Student: The target is phosphopantetheine adenylyltransferase from Cytophagia, possibly just one domain of it.

Target sequence: MKHRTAFFPGSFDPFTKGHEDIVLRALALFDEIVIGIGHNSSKSRYFSLEKMKEAIEKTFEGKPIRVVTYQNLTATVAKEVGARFIIRGLRNTTDFEYENSISQVNRHINEELETVFLITSPHLAPISSTIIRDLHRYGSSINQYLPYNLEEEQSN

Starting minibinder: MSKKEILITLDIKIKEGSEENRKETLEKAEKIAKEFGLKFKEKKGKNTYIYENKKGQQVIVHLRESKYYREERVEEMLELLKEYLKANIK

Predicted complex (target, then binder):
């Protein structure tokens, strides 16, 4: 009856199976999910922004999911894309980390947004973008941690 | 034995300075939680309420006083809670 659009923000460098899990769970609640790839022009990304956007789009082809890139405040972008909800994914919860995460969200969310936290499935919780970047930097394969394939070809 | 599992956390804006609104919101959330076998377990700090079932699965309701409170937004968040529990509790 009521249309619900949610915004899922992150750096997604890279987008992982853990992030995919959060999005798939959220589809039970929302009619549309907008995945926002946050980018700061003063900081370099490890994986191409354009390639990441395309990879995420392919991952969710046929689902009510859009992918945008942005450099503005998360709350501003969420409003621009028509979202009334922000999805926050958490991989691990101690009482302290949990309350800290809520406090950080409270500092940045405007009056038009409601926040929902979803916890990554335990078997996917170890997958982190930082670890994946380190593995790739040292020549290890990373495709097993991604819902798509970024390593179709290597160049020297 | 049982392992703690947080199913979902909702951050709900409530009316500033209204203990009546806080109580009503909590009563509605608790009613929904009870439909799925979750009972009030504890309050953490001023604003965090934890409901838990016998399996150790939890719902967390975080209330935030805000000048941007709107009753329809609270009702929508409670509806989300019910829909999520229906999908994730057997």
């Amino acid at each position: 009856m009521k249309h619900r659009t949610a915004f899922f923000p992150g750096s997604f460098d890279p987008f992982t199976k853990g992030h995919e899990d959060i999005v798939l769970r959220a589809l039970a609640l929302f009619d549309e999910i907008v995945i926002g790839i946050g980018h700061n022009s003063s900081k370099s990304r490890y994986f191409s922004l354009e390639k990441m956007k395309e990879a995420i789009e392919k991952t969710f082809e046929g689902k009510p999911i859009r992918v945008v890139t942005y450099q503005n405040l998360t709350a501003t972008v969420a409003k621009e894309v028509g979202a009334r909800f922000i999805i926050r994914g958490l991989r691990n919860t101690t009482d302290f980390e949990y309350e800290n995460s809520i406090s950080q969200v409270n500092r940045h969310i405007n009056e038009e947004l409601e926040t929902v936290f979803l916890i990554t499935s335990p078997h996917l919780a170890p997958i982190s973008s930082t670890i994946i970047r380190d593995l790739h930097r040292y020549g290890s394969s990373i495709n097993q941690y991604l819902p798509y394939n970024l390593e179709e070809e290597q160049s020297n | 034995m049982s392992k703690k599992e947080i199913l979902i956390t909702l951050d709900i804006k409530i009316k500033e300075g209204s203990e009546e609104n806080r109580k009503e919101t909590l009563e509605k959330a608790e009613k929904i939680a009870k439909e799925f076998g979750l009972k009030f377990k504890e309050k953490k700090g001023k604003n965090t309420y934890i409901y838990e079932n016998k399996k150790g699965q939890q719902v967390i309701v975080h209330l935030r006083e805000s000048k941007y409170y709107r009753e329809e937004r609270v009702e929508e968040m409670l509806e989300l809670l019910k829909e999520y529990l229906k999908a994730n509790i057997k």

How does this design sit?

Tutor: Every structure and outcome here is a prediction, and none is a measurement. The binder's first strand pairs with a target strand, with backbone hydrogen bonds from binder T9 and D11 to target F117 and T115. The binder's fourth strand faces target Y98 and I102, while its second helix covers target L29 and F85 and forms salt bridges with target R4 and R84. Each round alters the parent, meaning the best design so far.

Student: What does H62N do?

Tutor: The modelled interface deteriorates sharply. On the binder's fourth strand, H62 rests against target I102. Asparagine offers less surface, which may matter in this parent, but the variant has no reliable placement to inspect.

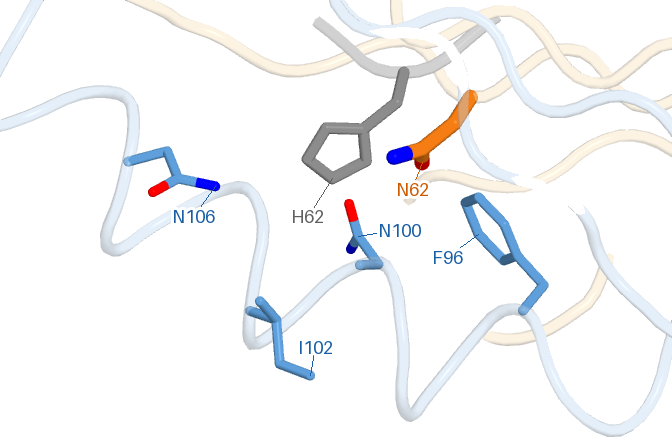
H62N near target I102 and N106, with the old side chain gray, the new one orange and target residues blue. Throughout, dashed lines are the polar contacts of just the one model drawn; some don't hold up in repeat predictions, and the text doesn't count them.

Student: And K4M/I8E/D11K?

Tutor: That scores far below the parent, with no dependable pose. Binder K4 gives up the charge that pairs with target D95, I8E puts an acid against greasy target V116 and L118, and D11K reverses a charge on the pairing strand. Any could be responsible.

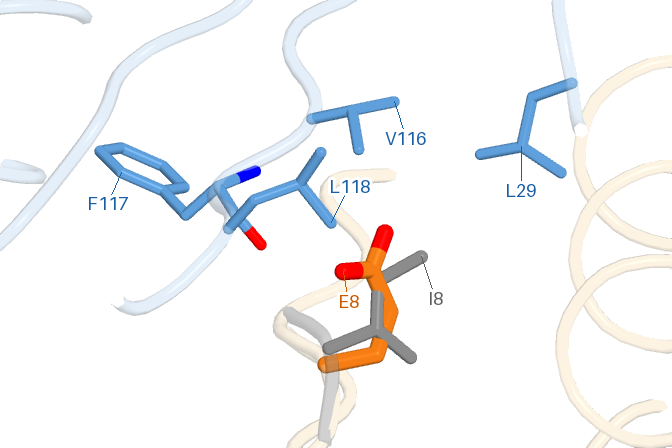
I8E overlaid on the parent's pose, near target V116 and L118.

Student: What about R64L/M77Y?

Tutor: The calculation strongly disfavors it and cannot place it with confidence. Binder R64 only grazes target N106, but M77, on the second helix, nestles against target F85 and E114. Tyrosine may be too bulky there, though it isn't tested alone.

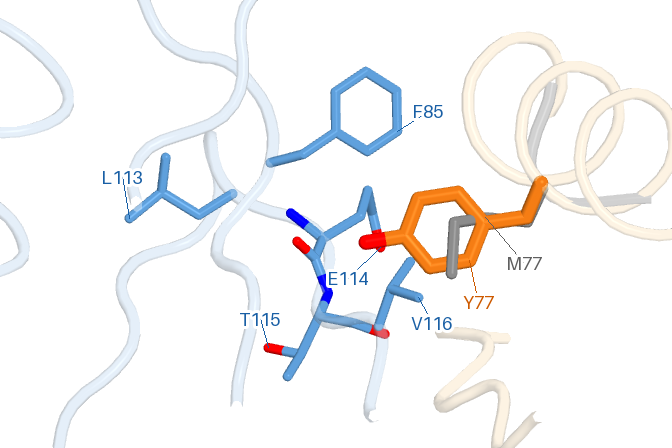
M77Y overlaid on the parent's pose, near target F85, E114 and V116.

Student: How does T9V/N21E/H62N fare?

Tutor: The modelled interface improves, making this the parent. Binder V9 keeps the backbone bond and side-chain contact with target F117, but loses threonine's hydrogen bond to target Y98. Binder N62 skims target I102 and N106, position 21 makes no lasting contact, and binder Y84 gains a hydrogen bond to target R25. Since H62N alone is disfavored, its companions presumably compensate.

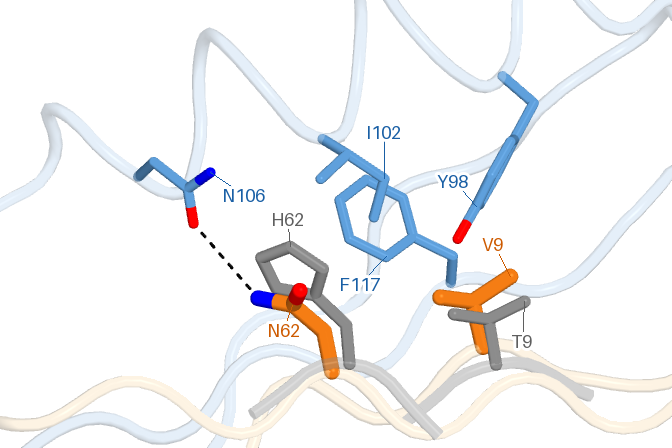
T9V and H62N with target Y98, I102, N106 and F117.

Student: What happens with E72D/E76M/M77I?

Tutor: It scores far below the parent, and its placement is uncertain. All three lie on the binder's second helix. E72 hardly meets the target, but E76 bridges target R4 and R84, which methionine cannot do. Branched isoleucine may also fit poorly where binder M77 reaches target F85, E114 and V116.

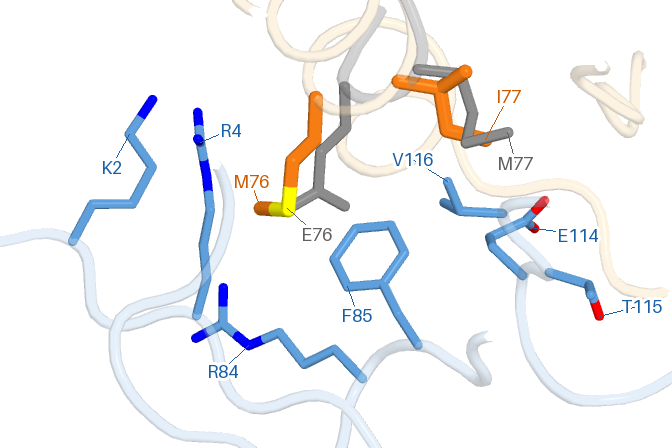
E76M and M77I near target R4, R84, F85 and V116.

Student: And M77S?

Tutor: The modelled interface deteriorates. Serine loses target F85 and V116 and only brushes target E114. This single change suggests that methionine's long, flexible, nonpolar chain fills useful space.

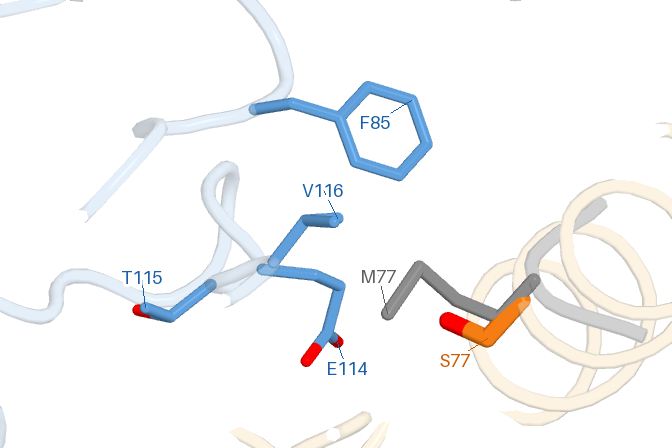
M77S beside target F85, E114 and V116.

Student: What does V9T do?

Tutor: It is strongly disfavored by the calculation. Both residues make the same contacts with target F117, so those don't explain it. They are similar in shape, and threonine's hydroxyl may be costly to bury. This reversal does show that valine matters to the parent.

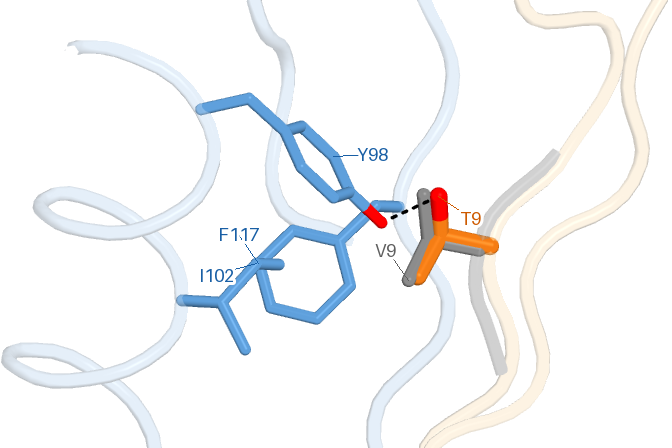
V9T with target Y98, I102 and F117.

Student: How about E72D/E83L?

Tutor: This scores above the parent and replaces it. Binder position 72 stays at the fringe, by target K2. Binder L83 trades a salt bridge with target R4 for light contact with target R4, A28 and L29, while binder N88 gains a hydrogen bond to target R25. Leucine may suit that partly nonpolar edge, but neither change is isolated.

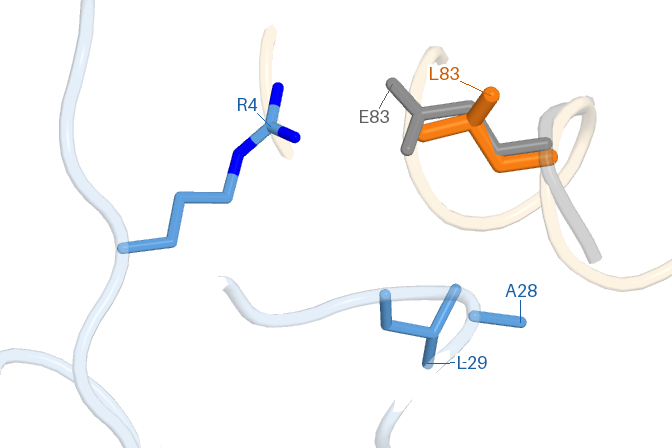
E83L beside target R4, A28 and L29.

Student: And I60A/R64I/E76A?

Tutor: The modelled interface deteriorates greatly, leaving no trustworthy pose. Binder I60 now leans on target I102 and binder R64 on target I109, and both are shortened. E76A also removes the acid between target R4 and R84. The blame can't be divided.

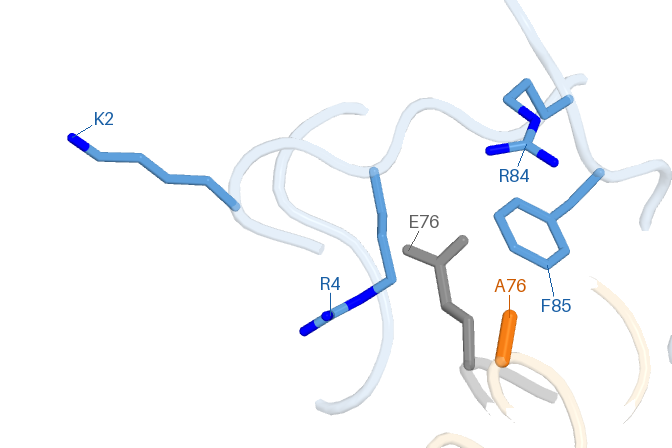
E76A near target R4, R84 and F85.

Student: What comes of Y68F/K82S?

Tutor: It scores about level with the parent, which stays. In a binder loop, F68 keeps tyrosine's contact with target E111 but loses target E112. Position 82 has no steady partner either way. The hydroxyl appears dispensable.

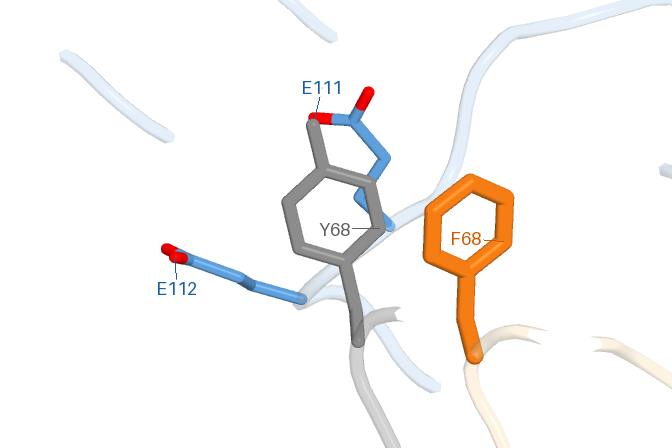
Y68F beside target E111 and E112.

Student: And K43I?

Tutor: The modelled interface is essentially unchanged, so the parent stands. Neither side chain at this spot on the binder's second strand holds a contact with the target.

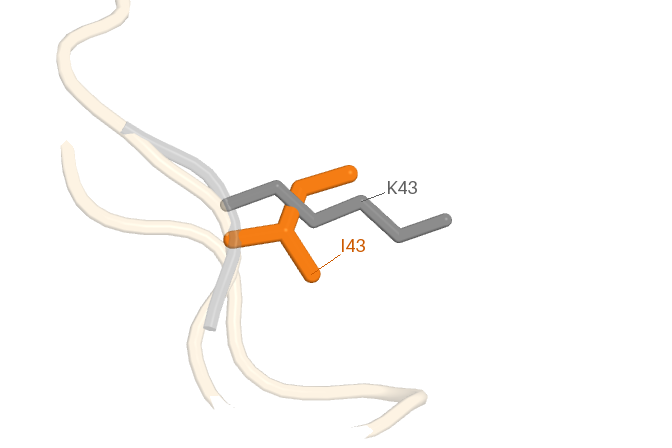
K43I, with no target residue close enough to draw.

Student: What about E76K/A87M?

Tutor: The calculation heavily disfavors it and finds no convincing placement. Binder K76 would bring a positive charge to target R4 and R84, making repulsion a likely cause. Enlarging binder A87, which just reaches target A28, could also crowd the helix.

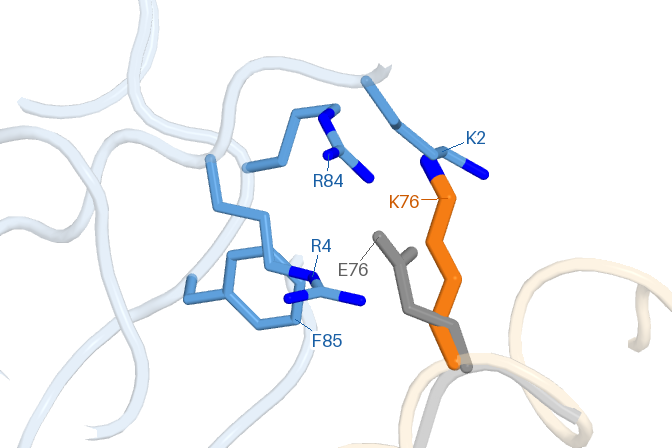
E76K overlaid on the parent's pose, near target R4, R84 and F85.

Student: How does I60R fare?

Tutor: It scores far below the parent. Arginine gains a salt bridge with target D95 but abandons isoleucine's contact with target I102. Farther off, binder M77 loses target V116 and binder N88 loses target R25. The new charge pair apparently cannot replace the nonpolar fit.

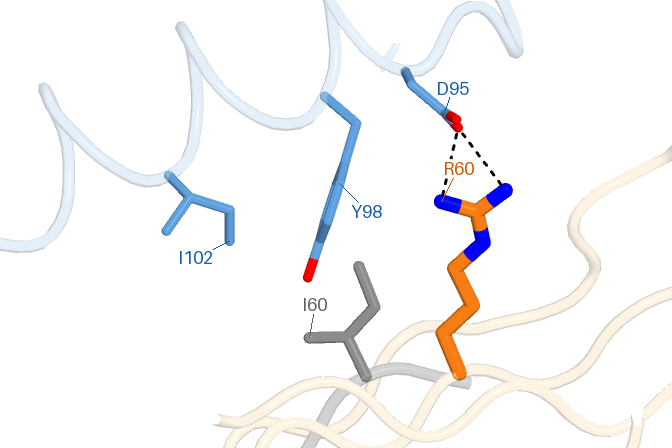
I60R with target D95, Y98 and I102.

Student: And L10N/R64E/L83T?

Tutor: The modelled interface deteriorates severely, and no pose is reliable. Binder L10, against target V116, turns polar, as does binder L83. Binder R64, beside target I109, becomes an acid near target E111. Lost nonpolar contact and repulsion are both plausible.

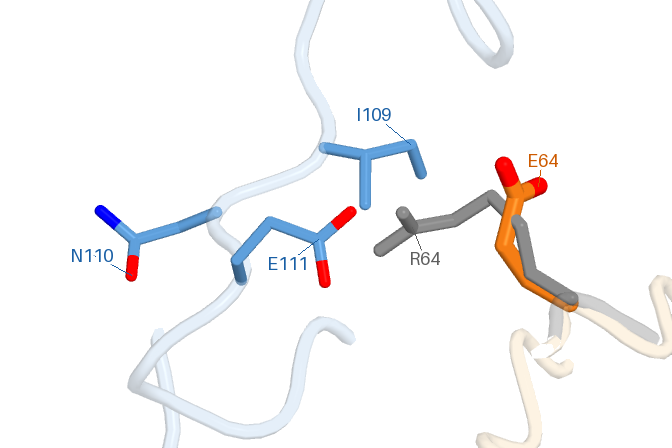
R64E overlaid on the parent's pose, near target I109, N110 and E111.

Student: What does D11L do?

Tutor: The calculation favors it, and it becomes the parent. Binder L11 keeps the backbone bond to target T115, and its side chain meets target V105, T115 and F117, whereas aspartate's touched target I109. Leucine probably suits this largely nonpolar patch better than a charge. Binder V9, K13 and K44 also gain contacts with target I102, I109 and D95 respectively, although binder N88 loses its bond to target R25.

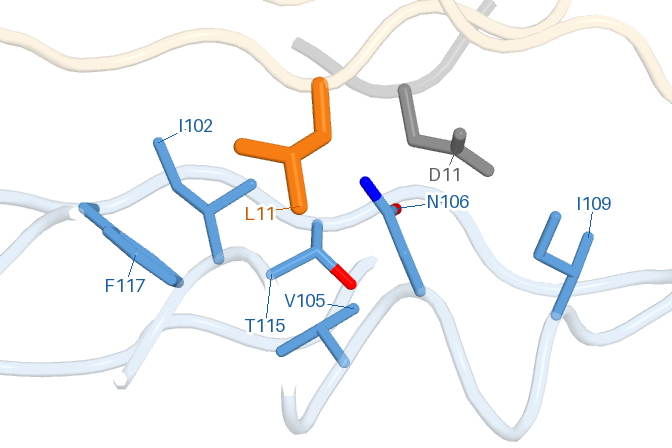
D11L with target V105, I109, T115 and F117.

Student: What about L11I/K13D/M77A?

Tutor: That scores far below the parent, without a credible pose. Binder K13 bonds to the backbone of target N110, E111 and L113 and pairs with target E114, which aspartate would probably repel. Binder position 11 changes shape too, and M77A strips away most of a side chain that serine already replaced poorly.

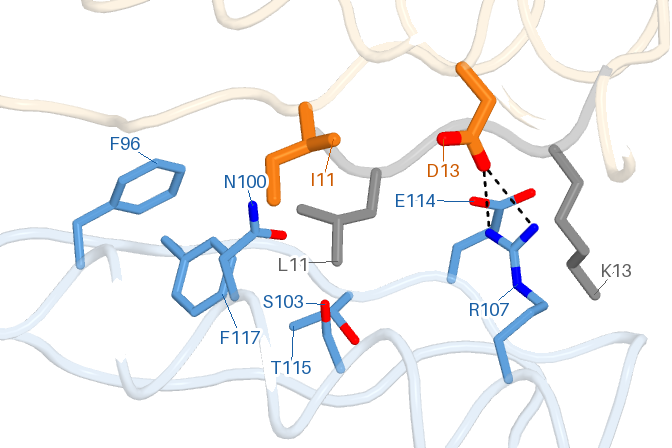
L11I and K13D near target E114, T115 and F117.

Student: And K44E/R64F/R73K?

Tutor: The modelled interface deteriorates by a wide margin. Binder E44 loses the bridge to target D95 and sits near like-charged target E97. Binder F64 touches target H108, giving up arginine's hydrogen bond to target N106 and contact with target I109. Binder K73 moves its salt bridge from target E114 to E112. Contacts with target Y98 and I102 also drop away, and no single change can be blamed.

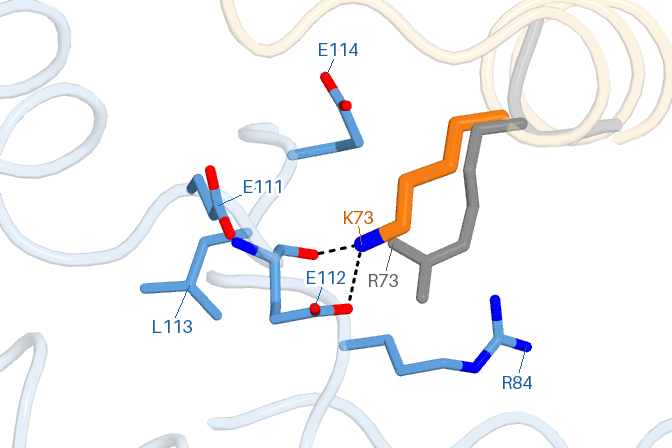
R73K near target R84, E112 and E114.

Student: Which design comes out best?

Tutor: The one carrying T9V/D11L/N21E/H62N/E72D/E83L. It scores far above the start, with a confidently predicted interface.

Final sequence: MSKKEILIVLLIKIKEGSEEERKETLEKAEKIAKEFGLKFKEKKGKNTYIYENKKGQQVIVNLRESKYYREDRVEEMLELLKLYLKANIK

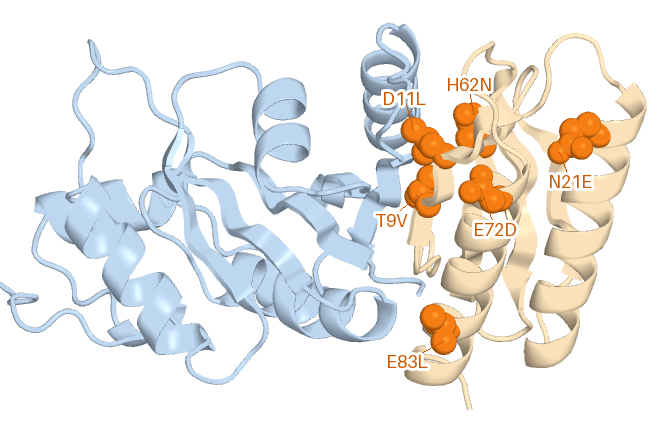
The final complex, with the target pale blue, the binder pale orange and side chains that differ from the start as orange spheres.

Student: So what does this target want from a binder?

Tutor: The predictions favor a strand paired with target T115 and F117 and lined with nonpolar side chains. Binder V9 and L11 have the clearest support, while I8 and L10 cover target V116 and L118. They also favor a nonpolar residue at binder 60, by target Y98 and I102, and methionine at binder 77, against target F85 and V116.

Around that core, the best model places binder E76 by target R4 and R84, binder K13 by target E114, binder K44 by target D95, and binder R64 by target N106 and I109. Support for these is weaker, because they change only in combinations.

The predictions argue against threonine at binder 9, aspartate at 11, arginine at 60 and serine at 77, and more tentatively against reversing the paired charges.